Engineer: The target is general odorant-binding protein 19d from Sciaridae.

Target sequence: MNILLKLVFLVYVFQASAKPLTPEESQAMFVDILTNCKAAEGASEDDALGIITHSVPKTKTESCLHACVMEKTGVVANGKFSMEGALQLAGMSGDPQKPKNVAVIGADCVSLDVVDRCELGQKIMACLHKGAATIGIYPATDMM

Starting binder sequence: NPIVEILEEIARILLKLIKINEKILHIVQIMEHENKDGKEKEELQKTIKSIARTILRLMDAYIEVMKMVKEAQ

Predicted complex (target, then binder):
Amino acid sequence: MNILLKLVFLVYVFQASAKPLTPEESQAMFVDILTNCKAAEGASEDDALGIITHSVPKTKTESCLHACVMEKTGVVANGKFSMEGALQLAGMSGDPQKPKNVAVIGADCVSLDVVDRCELGQKIMACLHKGAATIGIYPATDMM
Amino acid sequence: NPIVEILEEIARILLKLIKINEKILHIVQIMEHENKDGKEKEELQKTIKSIARTILRLMDAYIEVMKMVKEAQ
């Protein structure tokens, strides 16, 4: 294994384990993000069900809610799906399998080129569901 | 402080409900992967939505109790 591979591996391991959260801390962060995003996007309780169930959004408001959560968690950065952000989010659990799953299920999602932020949120969720089907798991448990 | 204890108990219930909902979702994913459709899958999907609604309502209750505690200070 050459020096470049060792450096890339060390950076990846450091990033993945830098900030493991307790289940209580992760829950508190999630509650705060979702509450703020519901208010910002004018989302009802019914609009927010898909966040909890990890469903592909069907309406504009549901899509905007998904977009808000993705932006706040780093899954979307600079108006695009961020594999780095998704891996960092998955690493917060401390379970090393979660970043590995995200790398597989999100691999094709890095090429999404969608200008509208709400539509991007919808397309990312659809893309992650497609990727998850290839390895027989649902993507949402590995992202939040 | 009894209000803090109530908030901690709501948080524990939320954590358990989130874990239960994830397990049921995983079962539905297996059924979809194996192309199994039917009444059992539909009932599980209804249960997932019902639990998700309860989680959202508990999150709202948690936030409201926190606001009341903060305002009393």

Analyst: Every structure and binding outcome here is computed, and nothing has been measured.

Engineer: The first trial changes the binder with L25R in helix 1 and R53A in helix 2. How does it fare?

Analyst: It is inferior to the start by the score, and its placement on the target is uncertain. L25 lay against target T53 and Y138, while R53 formed salt bridges with target E45 and D46. Adding charge to a nonpolar contact or removing those bridges could each be costly.

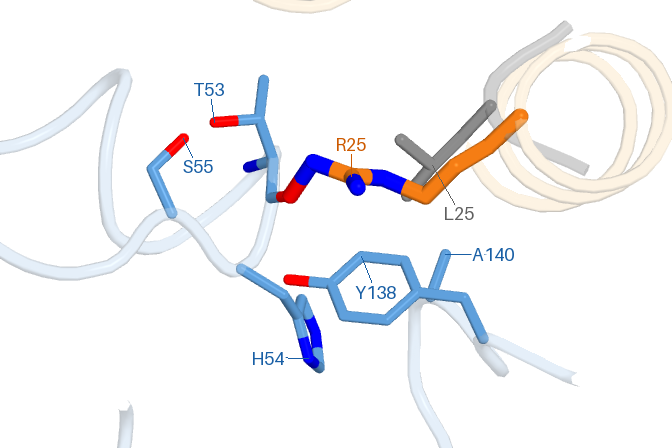
L25R near target T53, Y138 and A140, with the old side chain gray, the new one orange and target residues blue. Each close-up shows one of several predicted models, with close polar atoms joined by dashes; a bond that most other predictions lack is treated as absent in the text.

Engineer: What about L14Q in helix 1 with A52S in helix 2?

Analyst: This is also inferior by the score, with no reliable binding geometry. L14 only grazed target Q27, and A52 sat against target I52. Both become polar, and the serine may suit that hydrophobic neighbor poorly.

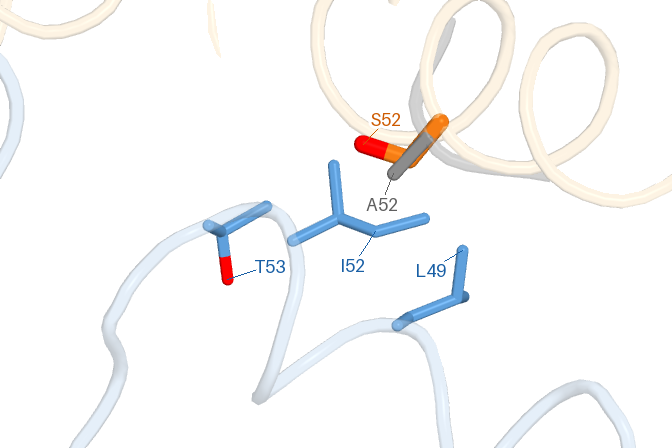
A52S beside target L49, I52 and T53.

Engineer: And E22Q, A52F and I63Q together?

Analyst: The score rates them inferior, and the complex is again uncertain. E22 hydrogen-bonded to target H54, and I63 rested on target V31. Phenylalanine might crowd target I52, but the three effects cannot be separated.

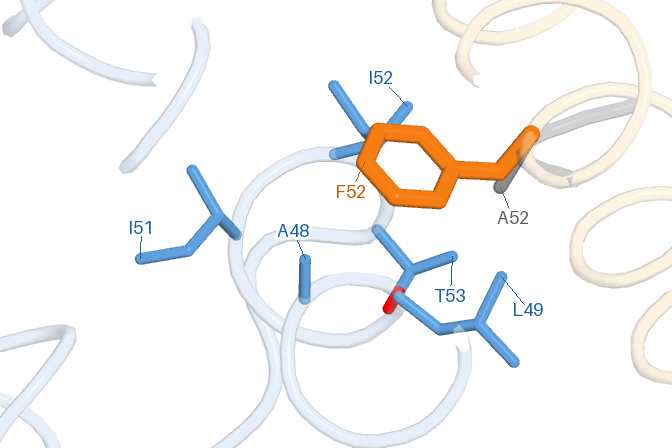
A52F, overlaid on the earlier design's pose, near target A48, L49 and I52.

Engineer: How do E22D, L56M and D60N do?

Analyst: They are inferior by the score, without a dependable pose. Aspartate shortens the reach toward target H54, methionine replaces a leucine nestled among target E45, A48, L49 and I52, and asparagine gives up the charge that paired with target K38. Any could contribute.

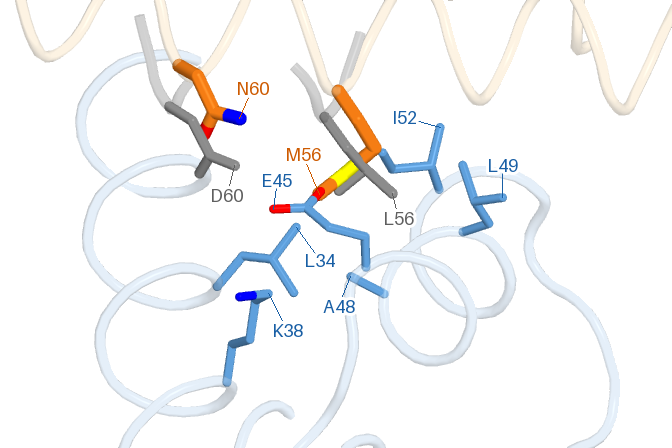
L56M and D60N near target K38, E45, L49 and I52.

Engineer: What does R12S do in helix 1?

Analyst: It is far superior by the score and becomes the running best. Neither arginine nor serine holds a lasting contact with the target here. Binder H26 gains contact with target Y138, but that hardly explains so large a gain.

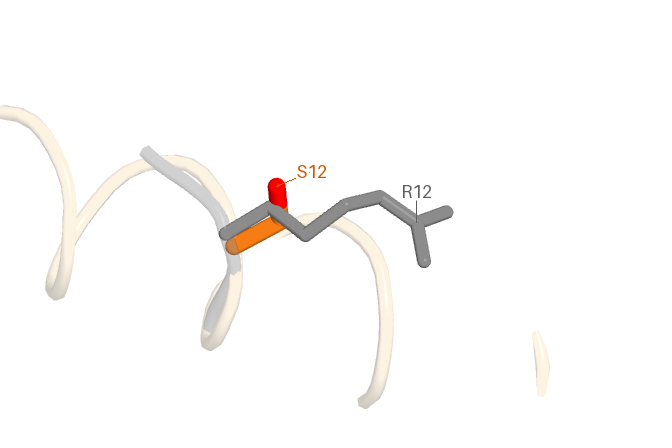
R12S, with no target residue near enough to draw.

Engineer: With S12 carried forward, what about R57G in helix 2?

Analyst: By the score, that is far inferior. R57 formed a salt bridge with target E45, which glycine scarcely reaches. Binder R53 loses its own bridge to E45, binder K49 leaves target L49, and binder D60 ends up near E45, negative against negative. The arginine seems to secure this whole patch, and glycine may also weaken the helix.

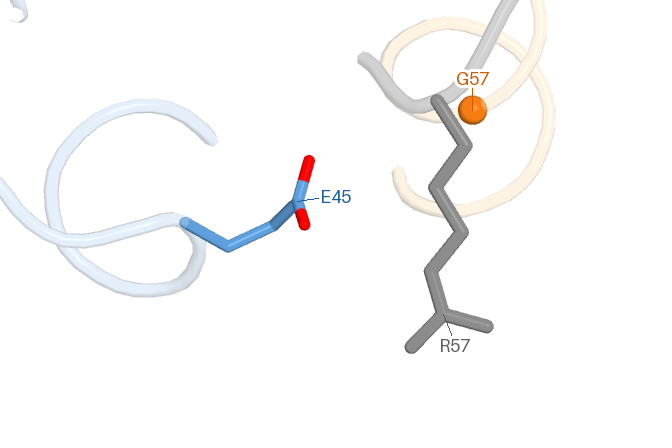
R57G beside target E45.

Engineer: How about two lysines, E22K and L25K?

Analyst: The pair is inferior by the score. Position 22 stays only loosely in touch with the target. L25 met target T53 and A140, whereas lysine keeps only A140. That loss may matter, although binder M59 gains contact with target I52.

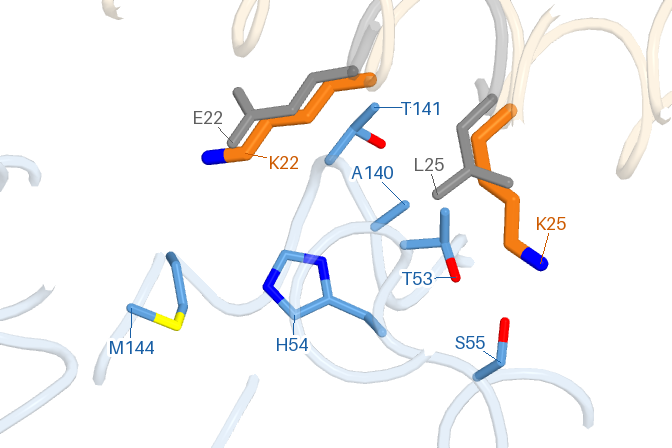
L25K and E22K near target T53, A140, T141 and M144.

Engineer: And E22Q alone?

Analyst: It is level with the running best by the score and is not kept. Glutamate brushed target A140 and T141, and glutamine brushes just T141. The negative charge appears dispensable in this pose.

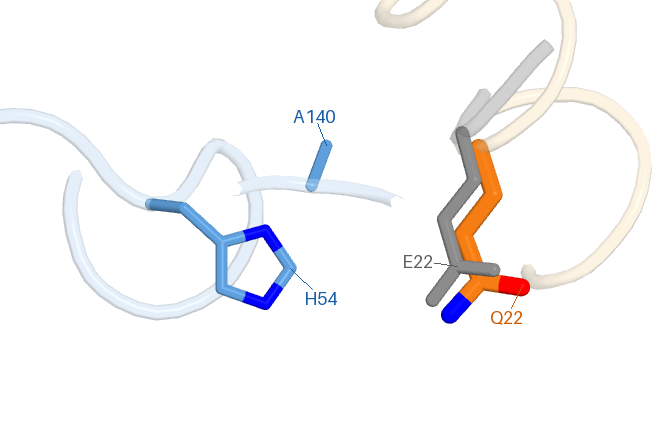
E22Q near target H54 and A140.

Engineer: What happens with A11R in helix 1?

Analyst: The score is essentially unchanged, so A11 stays. Position 11 hydrogen-bonds to target Q27 through its backbone, which arginine does too. Binder L15 loses its backbone bond to Q27 without evident cost.

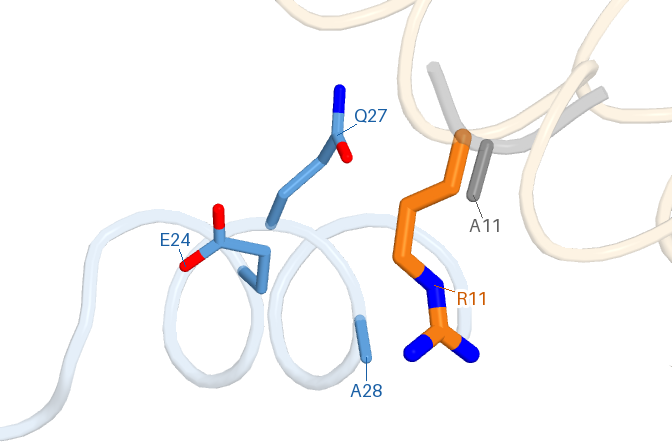
A11R near target E24, Q27 and A28.

Engineer: What about L56I?

Analyst: Isoleucine proves inferior by the score. It meets the same target residues, E45, A48, L49 and I52, but binder K49 loses contact with target L49. Isoleucine branches closer to the backbone and favors helices less, so leucine's shape probably fits better.

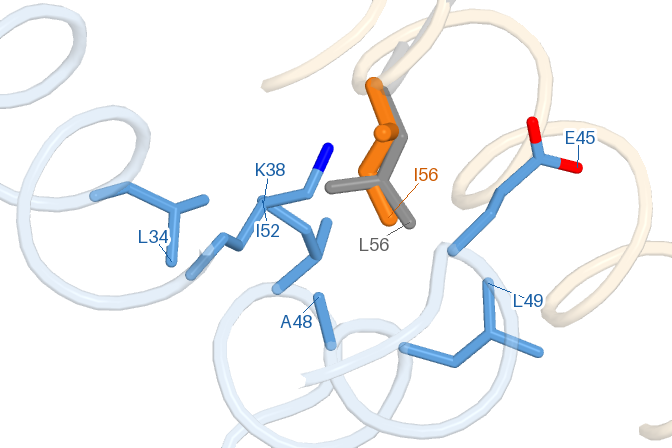
L56I among target E45, A48, L49 and I52.

Engineer: How do I18L and E22R compare?

Analyst: They roughly tie with the running best by the score and are not adopted. Residue 18 skims target Q27, now also F30, and residue 22 skims target A140 and T141, now also M144. Tolerance of arginine here suggests that L25K was the costlier of the two lysine changes.

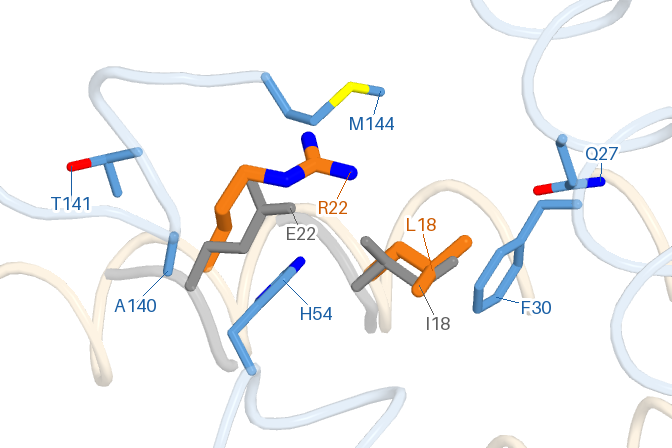
E22R and I18L near target Q27, F30, T141 and M144.

Engineer: And K49Y with M59I, in helix 2?

Analyst: The score shows no real difference, and neither is kept. Tyrosine retains lysine's contact with target L49 and adds T53. Methionine spanned target F30, V31 and L34, while isoleucine reaches only V31. A gain may offset a loss, or both may matter little.

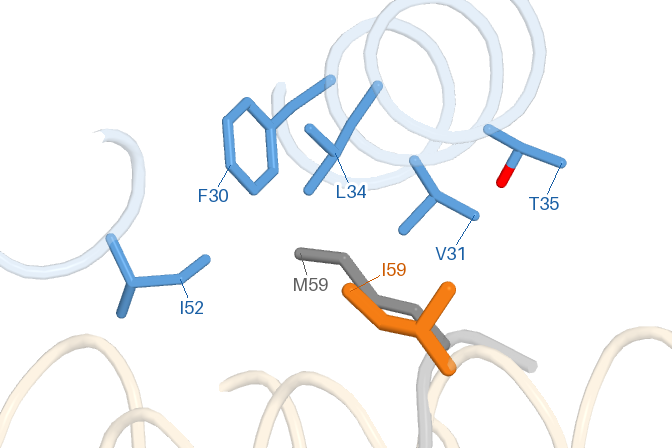
M59I near target F30, V31 and L34.

Engineer: What do P2K, K23E and E40R do?

Analyst: Together they are inferior by the score. None of these binder positions engages the target consistently, before or after, so contacts leave the result unexplained.

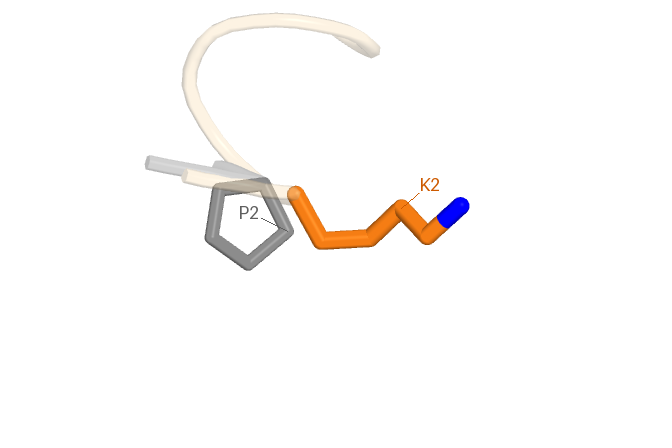
P2K, with no target residue within drawing range.

Engineer: How about K19M with L25Q?

Analyst: This pair is superior by the score and becomes the running best. Position 19 stays off the target. Q25 keeps leucine's contact with target T53 and trades A140 for a hydrogen bond to the backbone of target I52. Binder E22 bonds to target H54, while binder M59 and I63 lose target F30 and V31, respectively. The hydrogen bonds may help, but neither change is tested alone.

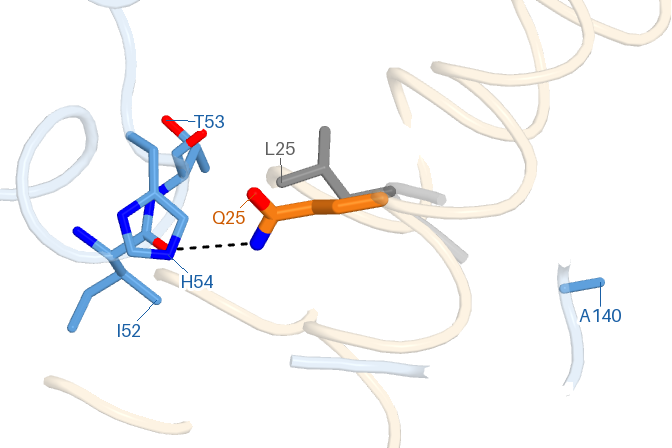
L25Q near target I52, T53 and H54.

Engineer: With M19 and Q25 in place, what about A52P?

Analyst: Proline is inferior by the score. It keeps alanine's contact with target I52 and adds T53, and binder N21 bonds to the I52 backbone. However, Q25 loses that bond, and binder I48 and K49 leave target T53 and L49. Proline lacks a backbone NH and probably distorts helix 2.

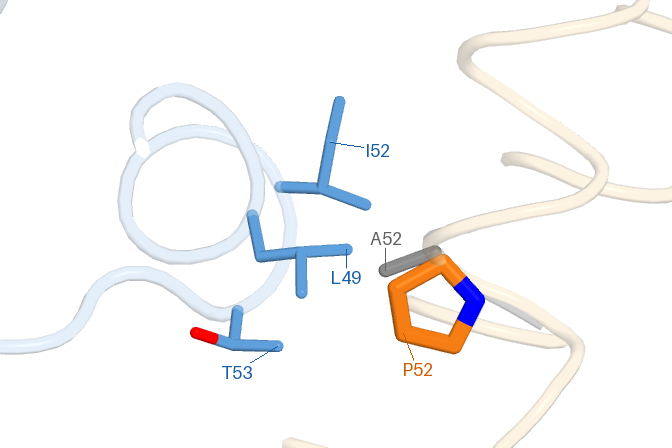
A52P beside target L49, I52 and T53.

Engineer: And H26L with M59F?

Analyst: The score puts them far below the running best, a markedly inferior result. Histidine leaned on target Y138, which leucine hardly reaches. Phenylalanine adds target F30 and I52 to methionine's V31 and L34, so extra contact need not help. The ring may be too bulky, though H26L could also be responsible.

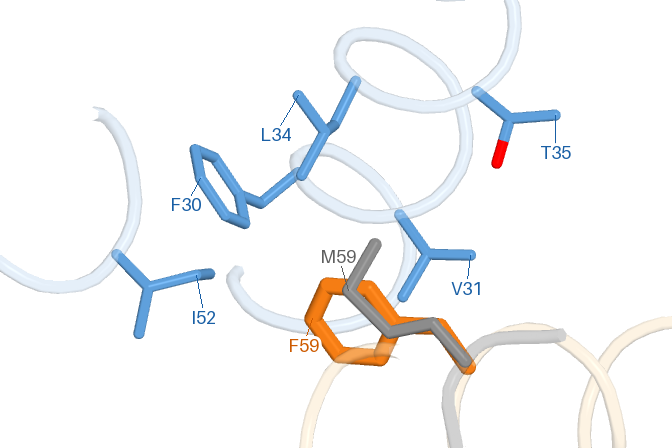
M59F among target F30, V31, L34 and I52.

Engineer: What about A11F, Q25H and R57A?

Analyst: That variant is far inferior by the score and has no trustworthy placement. A11 bonded through its backbone to target Q27, and Q25 to the backbone of target I52. Alanine cannot make R57's salt bridge with target E45, which echoes R57G, but the two new rings may contribute too.

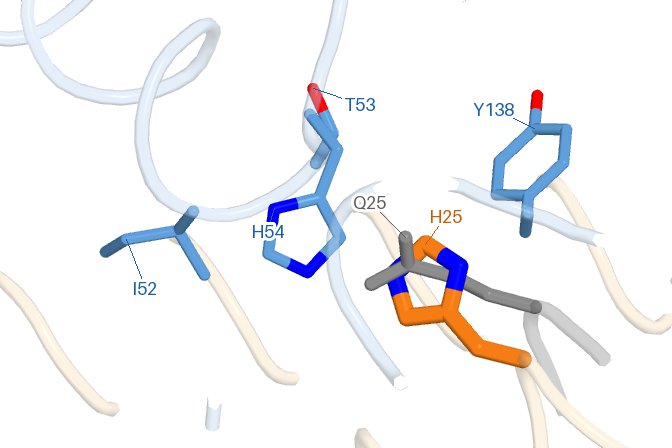
Q25H near target I52, T53, H54 and Y138.

Engineer: How do E22Q, Q25L and H26G fare?

Analyst: They are far superior by the score and become the running best. The binder shifts, and residue 22 now hydrogen-bonds to target Q27 instead of H54. L25 gives up glutamine's backbone bond and lies against target I52 and T53. Residue 26 leaves target Y138 and just grazes T141.

Binder S12 gains a hydrogen bond to target E24, M19 meets target P23, and L15 moves from P23 to A28, while A11 and L14 release Q27. Removing histidine's bulk may let helix 1 resettle, but no change can be credited individually, and E22Q alone was neutral earlier.

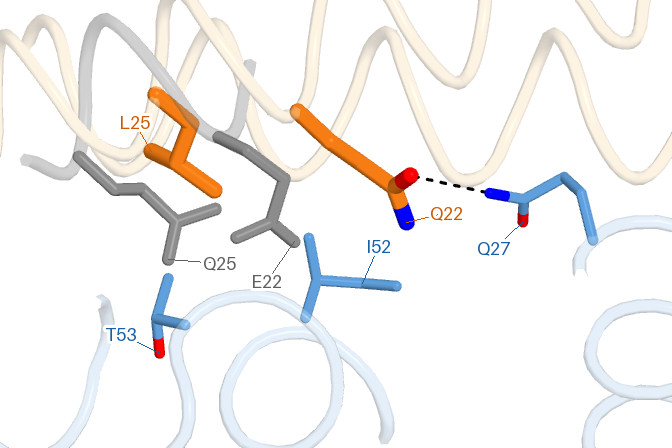
Q25L and E22Q near target Q27, I52 and T53, with the earlier binder overlaid on the variant's pose.

Engineer: Which design is best overall?

Analyst: That one, far superior to the start by the score and with a confidently predicted interface. It carries R12S, K19M, E22Q and H26G, with position 25 back to leucine.

Final binder sequence: NPIVEILEEIASILLKLIMINQKILGIVQIMEHENKDGKEKEELQKTIKSIARTILRLMDAYIEVMKMVKEAQ

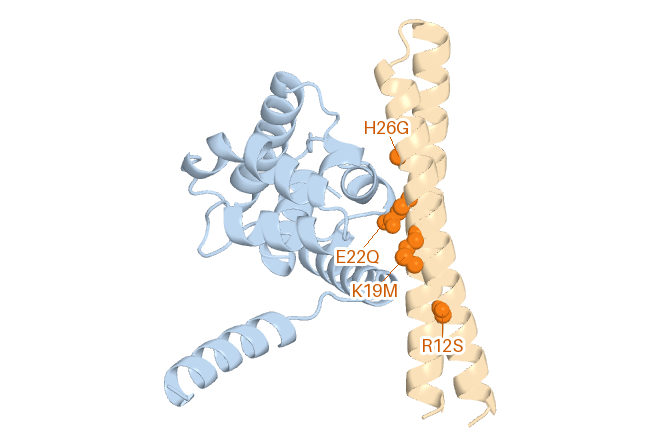
The final complex, with the target pale blue, the binder pale orange and side chains that differ from the start as orange spheres.

Engineer: What does this target want from a binder?

Analyst: The predictions favor a nonpolar center bordered by complementary charges. Binder L25, A52, I55, L56 and M59 gather around target I52, while M59, Y62 and I63 cover target V31. Binder R53 and R57 pair with target E45, R53 also with D46, and D60 with target K38. Single changes most directly support arginine at 57, leucine at 56, alanine over proline at 52 and serine over arginine at 12.

On helix 1, the favored pose sets L15, I18 and M19 against the target's P23 to A28 stretch, with S12 and K16 engaging target E24 and Q22 bonding to target Q27. Further along, binder Q29, I30 and H33 meet target T53, T141 and Y138, respectively. Glycine at 26 accompanies this pose.

The predictions argue against removing R57, putting isoleucine at 56 or introducing proline at 52. With less certainty, since these came in combinations, they also disfavor positive charge at 25, serine or phenylalanine at 52, and phenylalanine at 59.